A lone tyrosine, near the end of a helix rich in glutamate, marks the site addressed here on a DUF6318 domain-containing protein from Nocardioides. The binder is a nanobody. Nothing has been tested at the bench: every structure and every effect on binding is a computed prediction.

Target: MSLRTLGALTLTIALALSACTGDDPEPTFAPEPSASATTSPAAASPTPVAQSPEDAVRAWVEARNRALQNGDTSGVESLSSPSCSTCEDLVEPIEAVYGSGGRFQTPGWEIAGLEVQSETDTHANLTVGLTYAAGSTIPSEGASPVEYGAENHMATFRLRHGGGRWLVDFIGYLS

Starting nanobody: EVQLVESGGGLVQAGGSLRLSCVASGIKFTKRAMAWYRQPPGNERDWVATIGRKNTRYADSVKGRFTVSRDNAKNTLYLQMNSLEPEDTATYYCWDNRNRIWGQGTLVTVSS

Residues are numbered sequentially along each chain, without an antibody numbering scheme. Each trial mutates the current lead, initially this starting nanobody, and is compared with it.

In the binder's CDR3, N97 rests against that tyrosine, target Y98, while R98 forms salt bridges with target E77 and E95. Would N97L+R98N make a stronger or a weaker candidate? Much weaker, the prediction says, with no reliable bound pose. Losing a positive charge beside the glutamates is a plausible cause, though the mutations are not separated here.

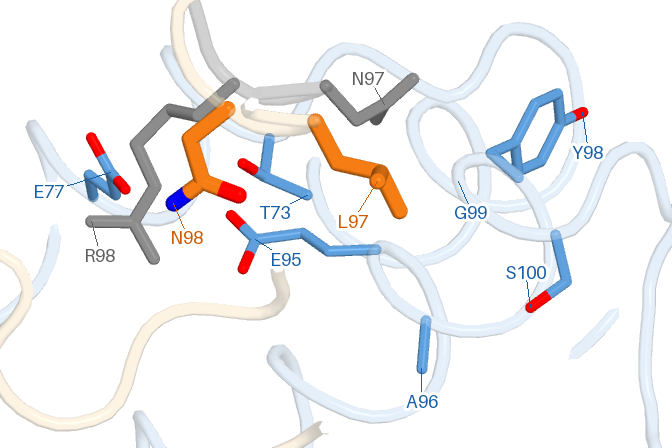
N97L+R98N overlaid on the earlier pose near target E77, E95 and Y98, with old side chains gray, new ones orange and target residues blue. Each close-up shows one of several predicted models, with close polar atoms joined by dashes; only those that persist from model to model count as bonds in the text.

Binder R53, in CDR2, pairs with target D89 and touches E92, while binder R98 pairs with E77 and E95. What does R53E+R98Y do to binding strength? Predicted strength falls sharply, and no convincing complex forms. Both positive charges go and a negative one arrives, which probably suits this acidic surface poorly.

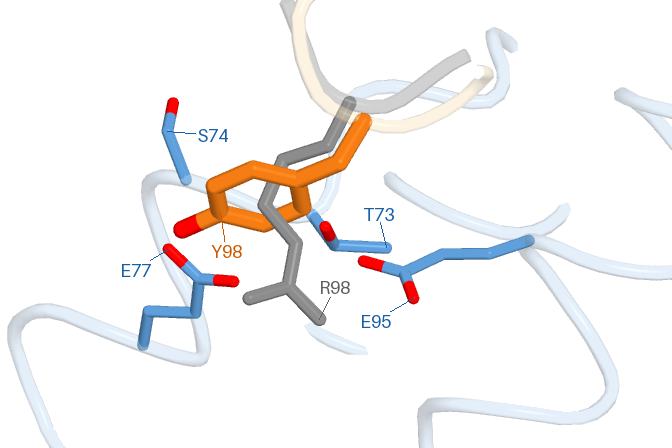
R98Y overlaid on the earlier pose beside target E77 and E95.

Besides R53 at target D89, the binder has R100 in CDR3, hydrogen-bonded to the backbone of target N70. Is the effect of R53Q+R100L on affinity positive, negative or null? Strongly negative in the model, which cannot place the variant with confidence. Glutamine cannot form a salt bridge, and leucine's side chain cannot hydrogen-bond; either loss could matter.

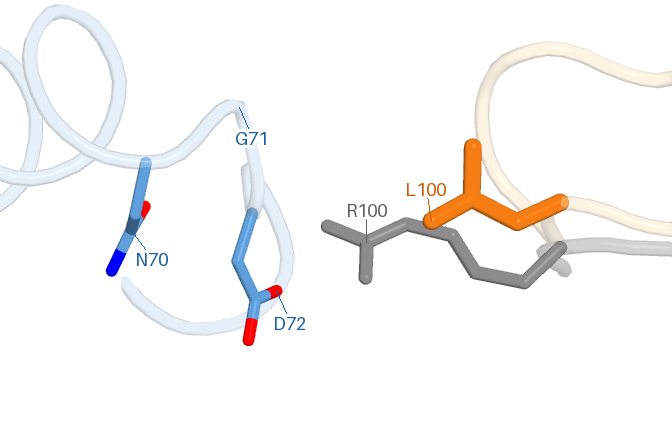
R100L overlaid on the earlier pose near target N70, G71 and D72.

Binder W95, at the base of CDR3, lies against target G99. Would W95S be a stronger or a weaker binder? Far weaker, by prediction, with no dependable pose. Glycine leaves the backbone exposed for a broad ring to cover, which serine cannot do. The tryptophan may also support the CDR3 loop itself.

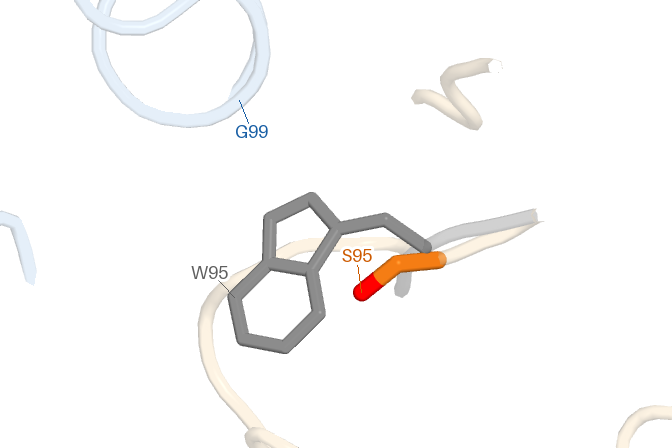
W95S overlaid on the earlier pose opposite target G99.

Binder N97 touches target Y98, and binder R100 reaches the N70 backbone. How does N97K+R100T affect binding strength? It is predicted to drop steeply, leaving the pose uncertain. Net charge is unchanged, so the position and shape of the side chains seem to matter too.

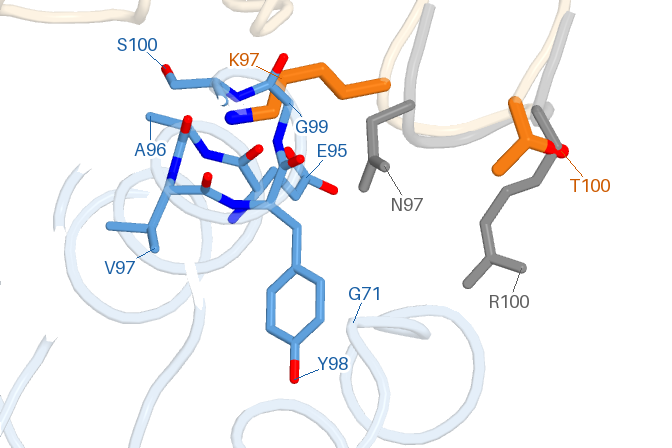
N97K+R100T overlaid on the earlier pose near target G71, E95 and Y98.

Binder R98 bridges target E77 and E95. Is the effect of R98N alone positive, negative or null? Strongly negative for predicted affinity, again without a trustworthy complex. Asparagine is short and neutral, so it presumably cannot hold these glutamates. This mutation would be enough to explain the first trial.

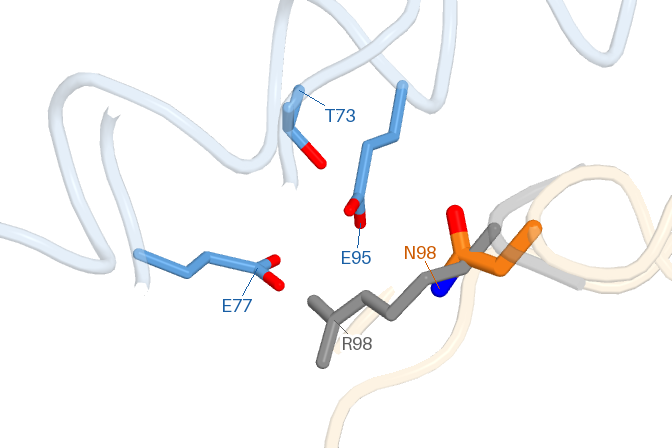
R98N beside target T73, E77 and E95.

Binder R57, in CDR2, touches target A96 and hydrogen-bonds to the P139 backbone, while binder N97 meets Y98. Would R57M+N97T strengthen or weaken the candidate? The model finds it much weaker and settles on no clear pose. Methionine lacks arginine's hydrogen-bond donors and threonine branches close to the backbone, but their effects cannot be told apart.

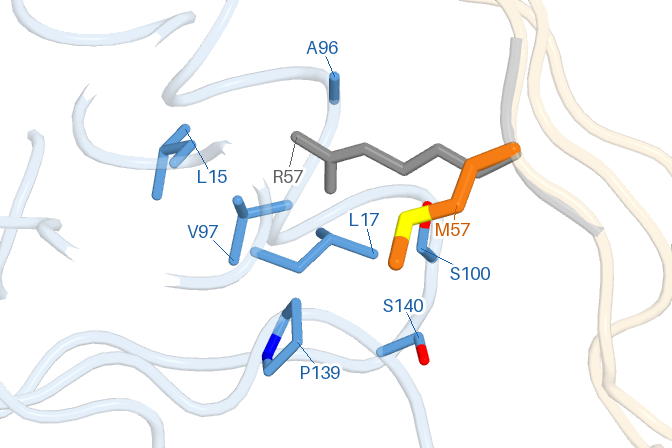
R57M overlaid on the earlier pose near target A96, S100 and P139.

Binder G52, in CDR2, grazes target E92, and binder R100 bonds to the N70 backbone. What is the impact of G52S+R100M? Computed binding strength decreases greatly, with no well-defined complex. Serine may crowd a tight turn, or methionine may fail to replace arginine's hydrogen bond.

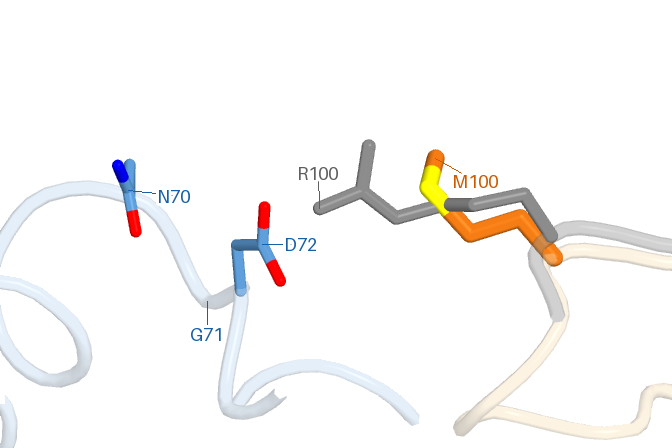
R100M overlaid on the earlier pose beside target N70, G71 and D72.

Binder R57 contacts target A96 and P139, and binder N97 contacts Y98. Does R57F+N97R have a positive, negative or null effect on affinity? The expected effect is strongly negative, and the docking is unresolved. Arginine in effect moves from CDR2 to CDR3, again suggesting that overall charge is not enough.

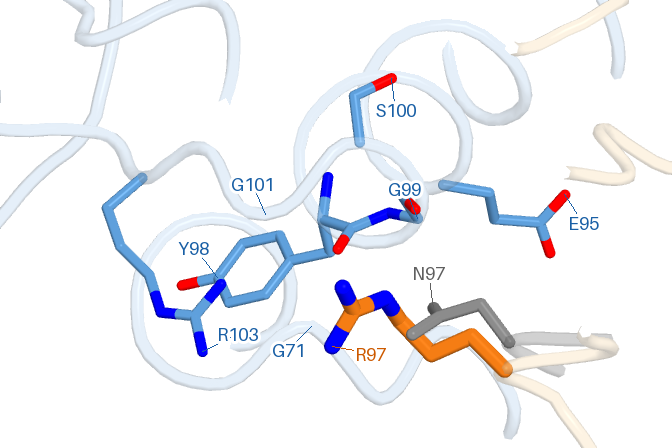
N97R overlaid on the earlier pose near target E95, Y98 and G99.

In CDR1, binder K31 forms a salt bridge with target E88, and binder A33 sits against E95 and A96. Is K31R+A33L a stronger or a weaker candidate? Far weaker, the calculation suggests, with no credible pose. Arginine preserves the charge, so leucine crowding the helix is the likelier explanation, though it is not isolated.

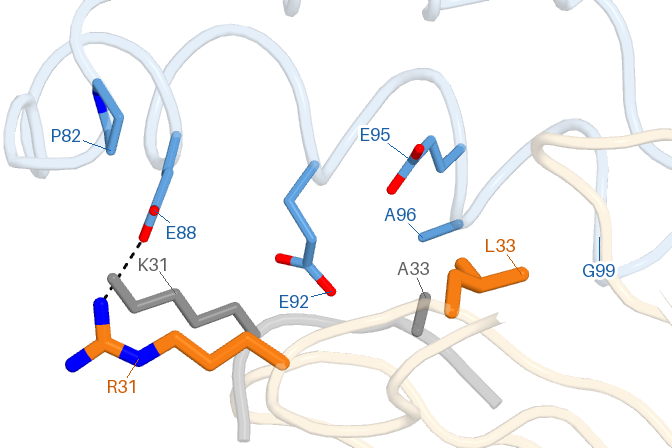
K31R+A33L near target E88, E92, E95 and A96.

Binder N97 leans on target Y98. What does N97Q alone do to binding strength? Predicted strength increases greatly. Glutamine hydrogen-bonds to the backbone of target G71 and nestles against E95, Y98 and G99. Its extra methylene apparently brings the same amide group within reach of a new partner. This variant becomes the current lead.

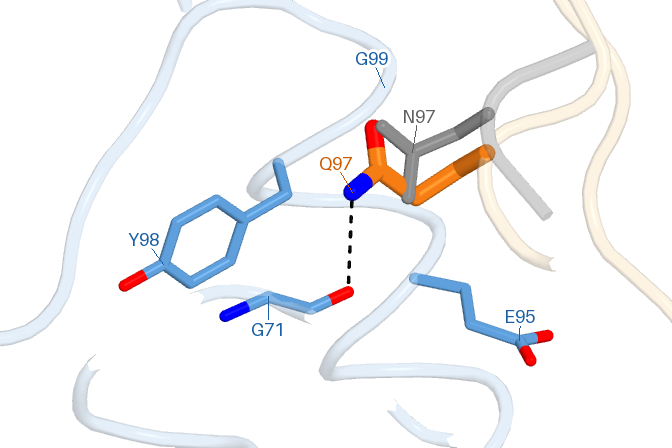
N97Q among target G71, E95, Y98 and G99.

Binder N55, in CDR2, only brushes target L11. Is the effect of N55I positive, negative or null? About null for predicted affinity. Isoleucine finds no lasting target contact, so little seems to be gained or lost. The current lead keeps N55.

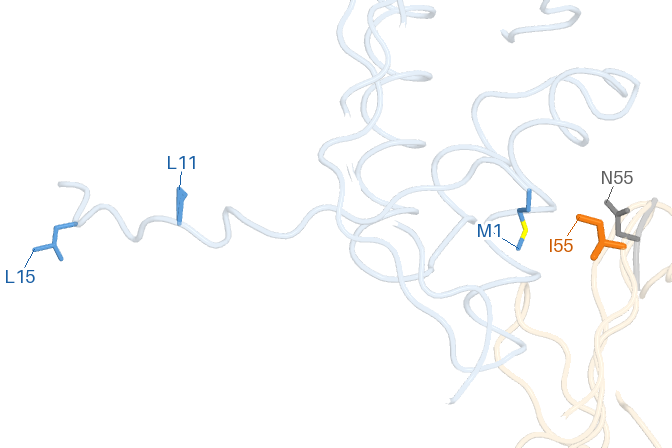
N55I with target M1, L11 and L15.

Binder A33 touches target E95 and A96, while binder R53 now engages the S85 backbone as well as D89 and E92. Would A33H+R53K be stronger or weaker? Weaker, the model indicates. Histidine adds contact with E92, but lysine loses the salt bridge and hydrogen bonds, hardly reaching E92. Binder W95 also leaves target G99, although Q97 gains a bond there. Lysine's shorter reach and single charged tip may explain the decline.

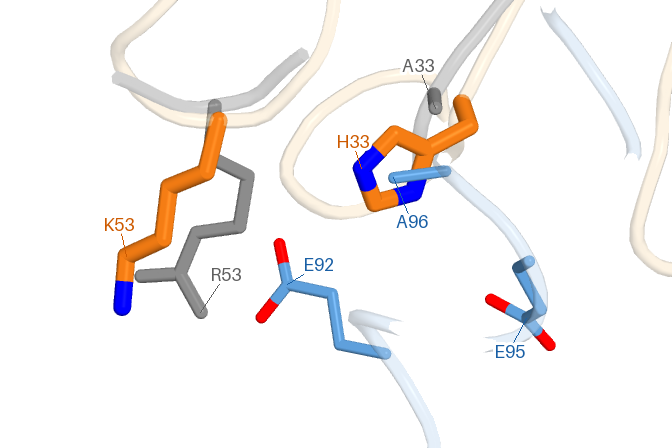
A33H+R53K by target E92, E95 and A96, with the old binder overlaid on the new pose.

Binder G52 skims target E92, and binder Q97 contacts G71, E95, Y98 and G99. How does G52V+Q97H change binding strength? It decreases in the prediction. Valine meets E92 and A96, while histidine keeps the G71 bond but loses E95. The pose shifts: binder R53 trades its backbone bond to E92 for a salt bridge, and binder A33 and Y37 lose packing. Either bulkier residue could be unsettling the fit.

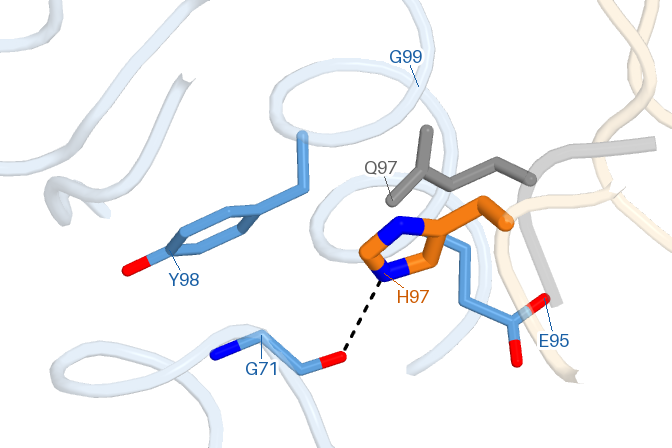
Q97H beside target G71, E95, Y98 and G99.

Binder R98 pairs with target E77 and E95, and binder R100 now rests on D72. Is the effect of R98G+R100K positive, negative or null? Strongly negative for modelled affinity. Glycine makes no stable contact, and lysine only grazes N70 and G71. The binder shifts, its R32 and R53 pairing with E77 while R53 abandons D89. As with R98N, losing the arginine at 98 is probably central.

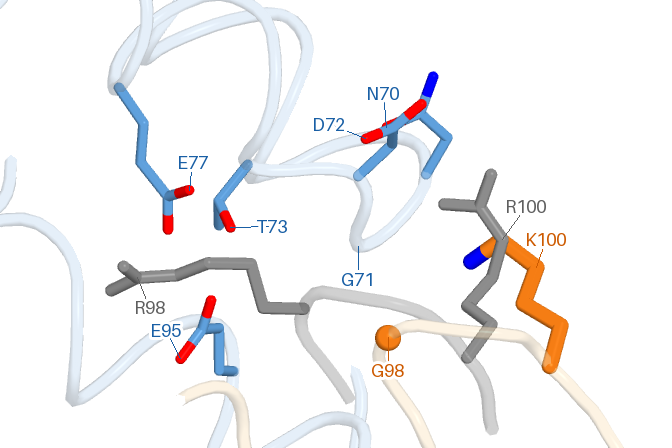
R98G+R100K near target N70, D72, E77 and E95.

Binder R32, in CDR1, lightly touches target E92 and E95, and binder N55 brushes L11. Would R32G+N55I make a stronger or a weaker candidate? Stronger, by prediction. The pose shifts, and I55 packs against target E92, P93 and A96. The backbones of binder K54 and I55 bond to E92, and that of A33 to E95, although A33 loses A96 and W95 loses G99. Since N55I alone changed little, R32G appears necessary, perhaps making room for isoleucine to reach the helix. Both mutations enter the current lead.

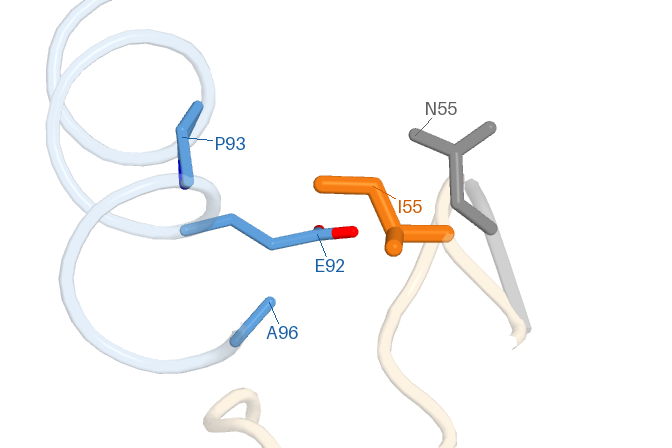
N55I against target E92, P93 and A96, with the old binder overlaid on the new pose.

Binder A33 touches and hydrogen-bonds to target E95, whereas binder N99, in CDR3, has no persistent contact. What is the impact of A33V+N99R? Predicted binding strength increases. Valine packs against E95 and A96, and binder K54 settles onto D89, while R99 remains unengaged. Valine may fill a small gap, and arginine may add attraction at a distance, so neither gets sole credit. Both are carried forward.

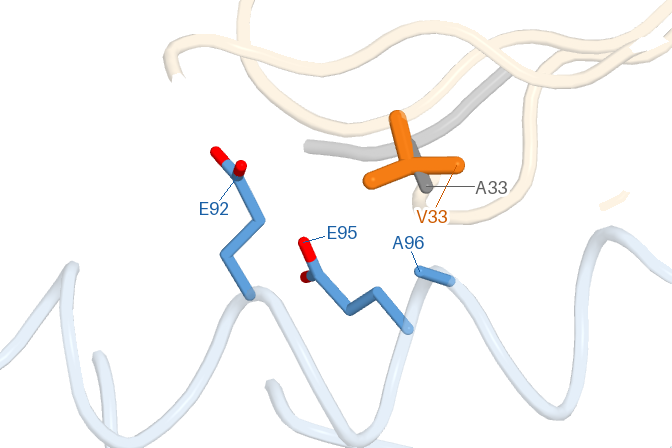
A33V beside target E92, E95 and A96.

Binder R53 forms salt bridges with target D89 and E92, and binder I55 covers E92, P93 and A96. Is the effect of R53K+I55D positive, negative or null? Negative, as computed. Lysine keeps only the backbone bond to E92, and aspartate puts a negative charge beside that glutamate. Binder T50, K54 and R100 also lose contacts. Repulsion and the lost salt bridges probably both contribute, and the current lead stands.

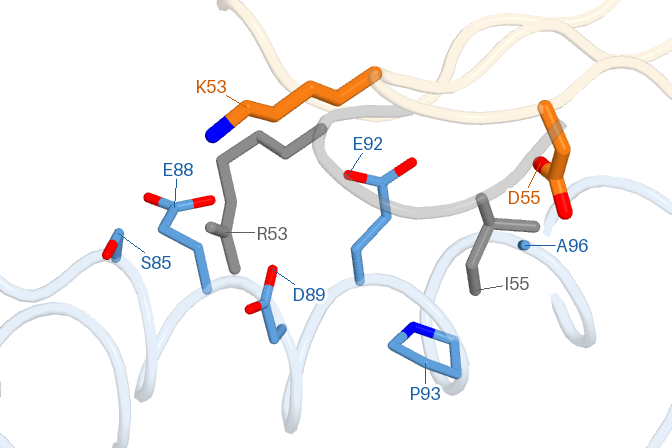
R53K+I55D near target D89, E92, P93 and A96.

The best design overall is R32G+A33V+N55I+N97Q+N99R, predicted to bind far better than the start and with a confidently modelled interface.

Final nanobody: EVQLVESGGGLVQAGGSLRLSCVASGIKFTKGVMAWYRQPPGNERDWVATIGRKITRYADSVKGRFTVSRDNAKNTLYLQMNSLEPEDTATYYCWDQRRRIWGQGTLVTVSS

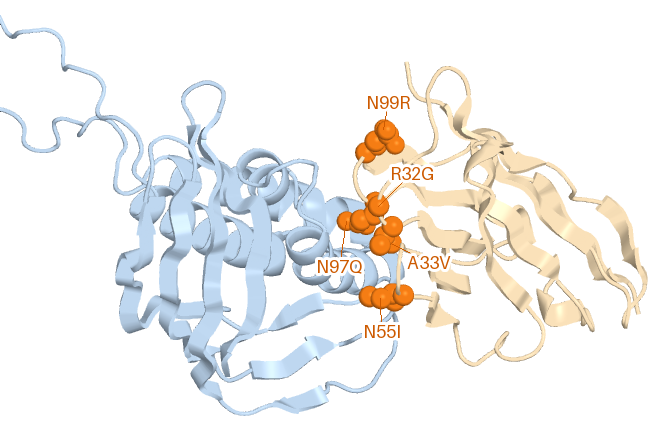
The whole final complex, with the target pale blue, the binder pale orange and side chains that differ from the start as orange spheres.

The predictions favor well-placed positive charges along this acidic site: binder R98 against target E77, E88 and E95, and binder R53 and K54 around D89 and E92. They favor hydrogen bonds to exposed target backbone, from Q97 to G71 and G99 and from R100 to N70 and G71. Compact nonpolar side chains suit the helix face, with V33 at E95 and A96, and I55, accompanied by G32, over P93. Framework residues Y37 and W47, with T50 in CDR2, hold the target around G99, S100 and E141, though none was varied.

The predictions argue against replacing binder R98 or shrinking W95. On the weaker evidence of paired mutations, they also discourage replacing R53 or R100, even with lysine, adding bulk at 52, going larger than valine at 33, and placing acidic side chains near the target's D89 and E92.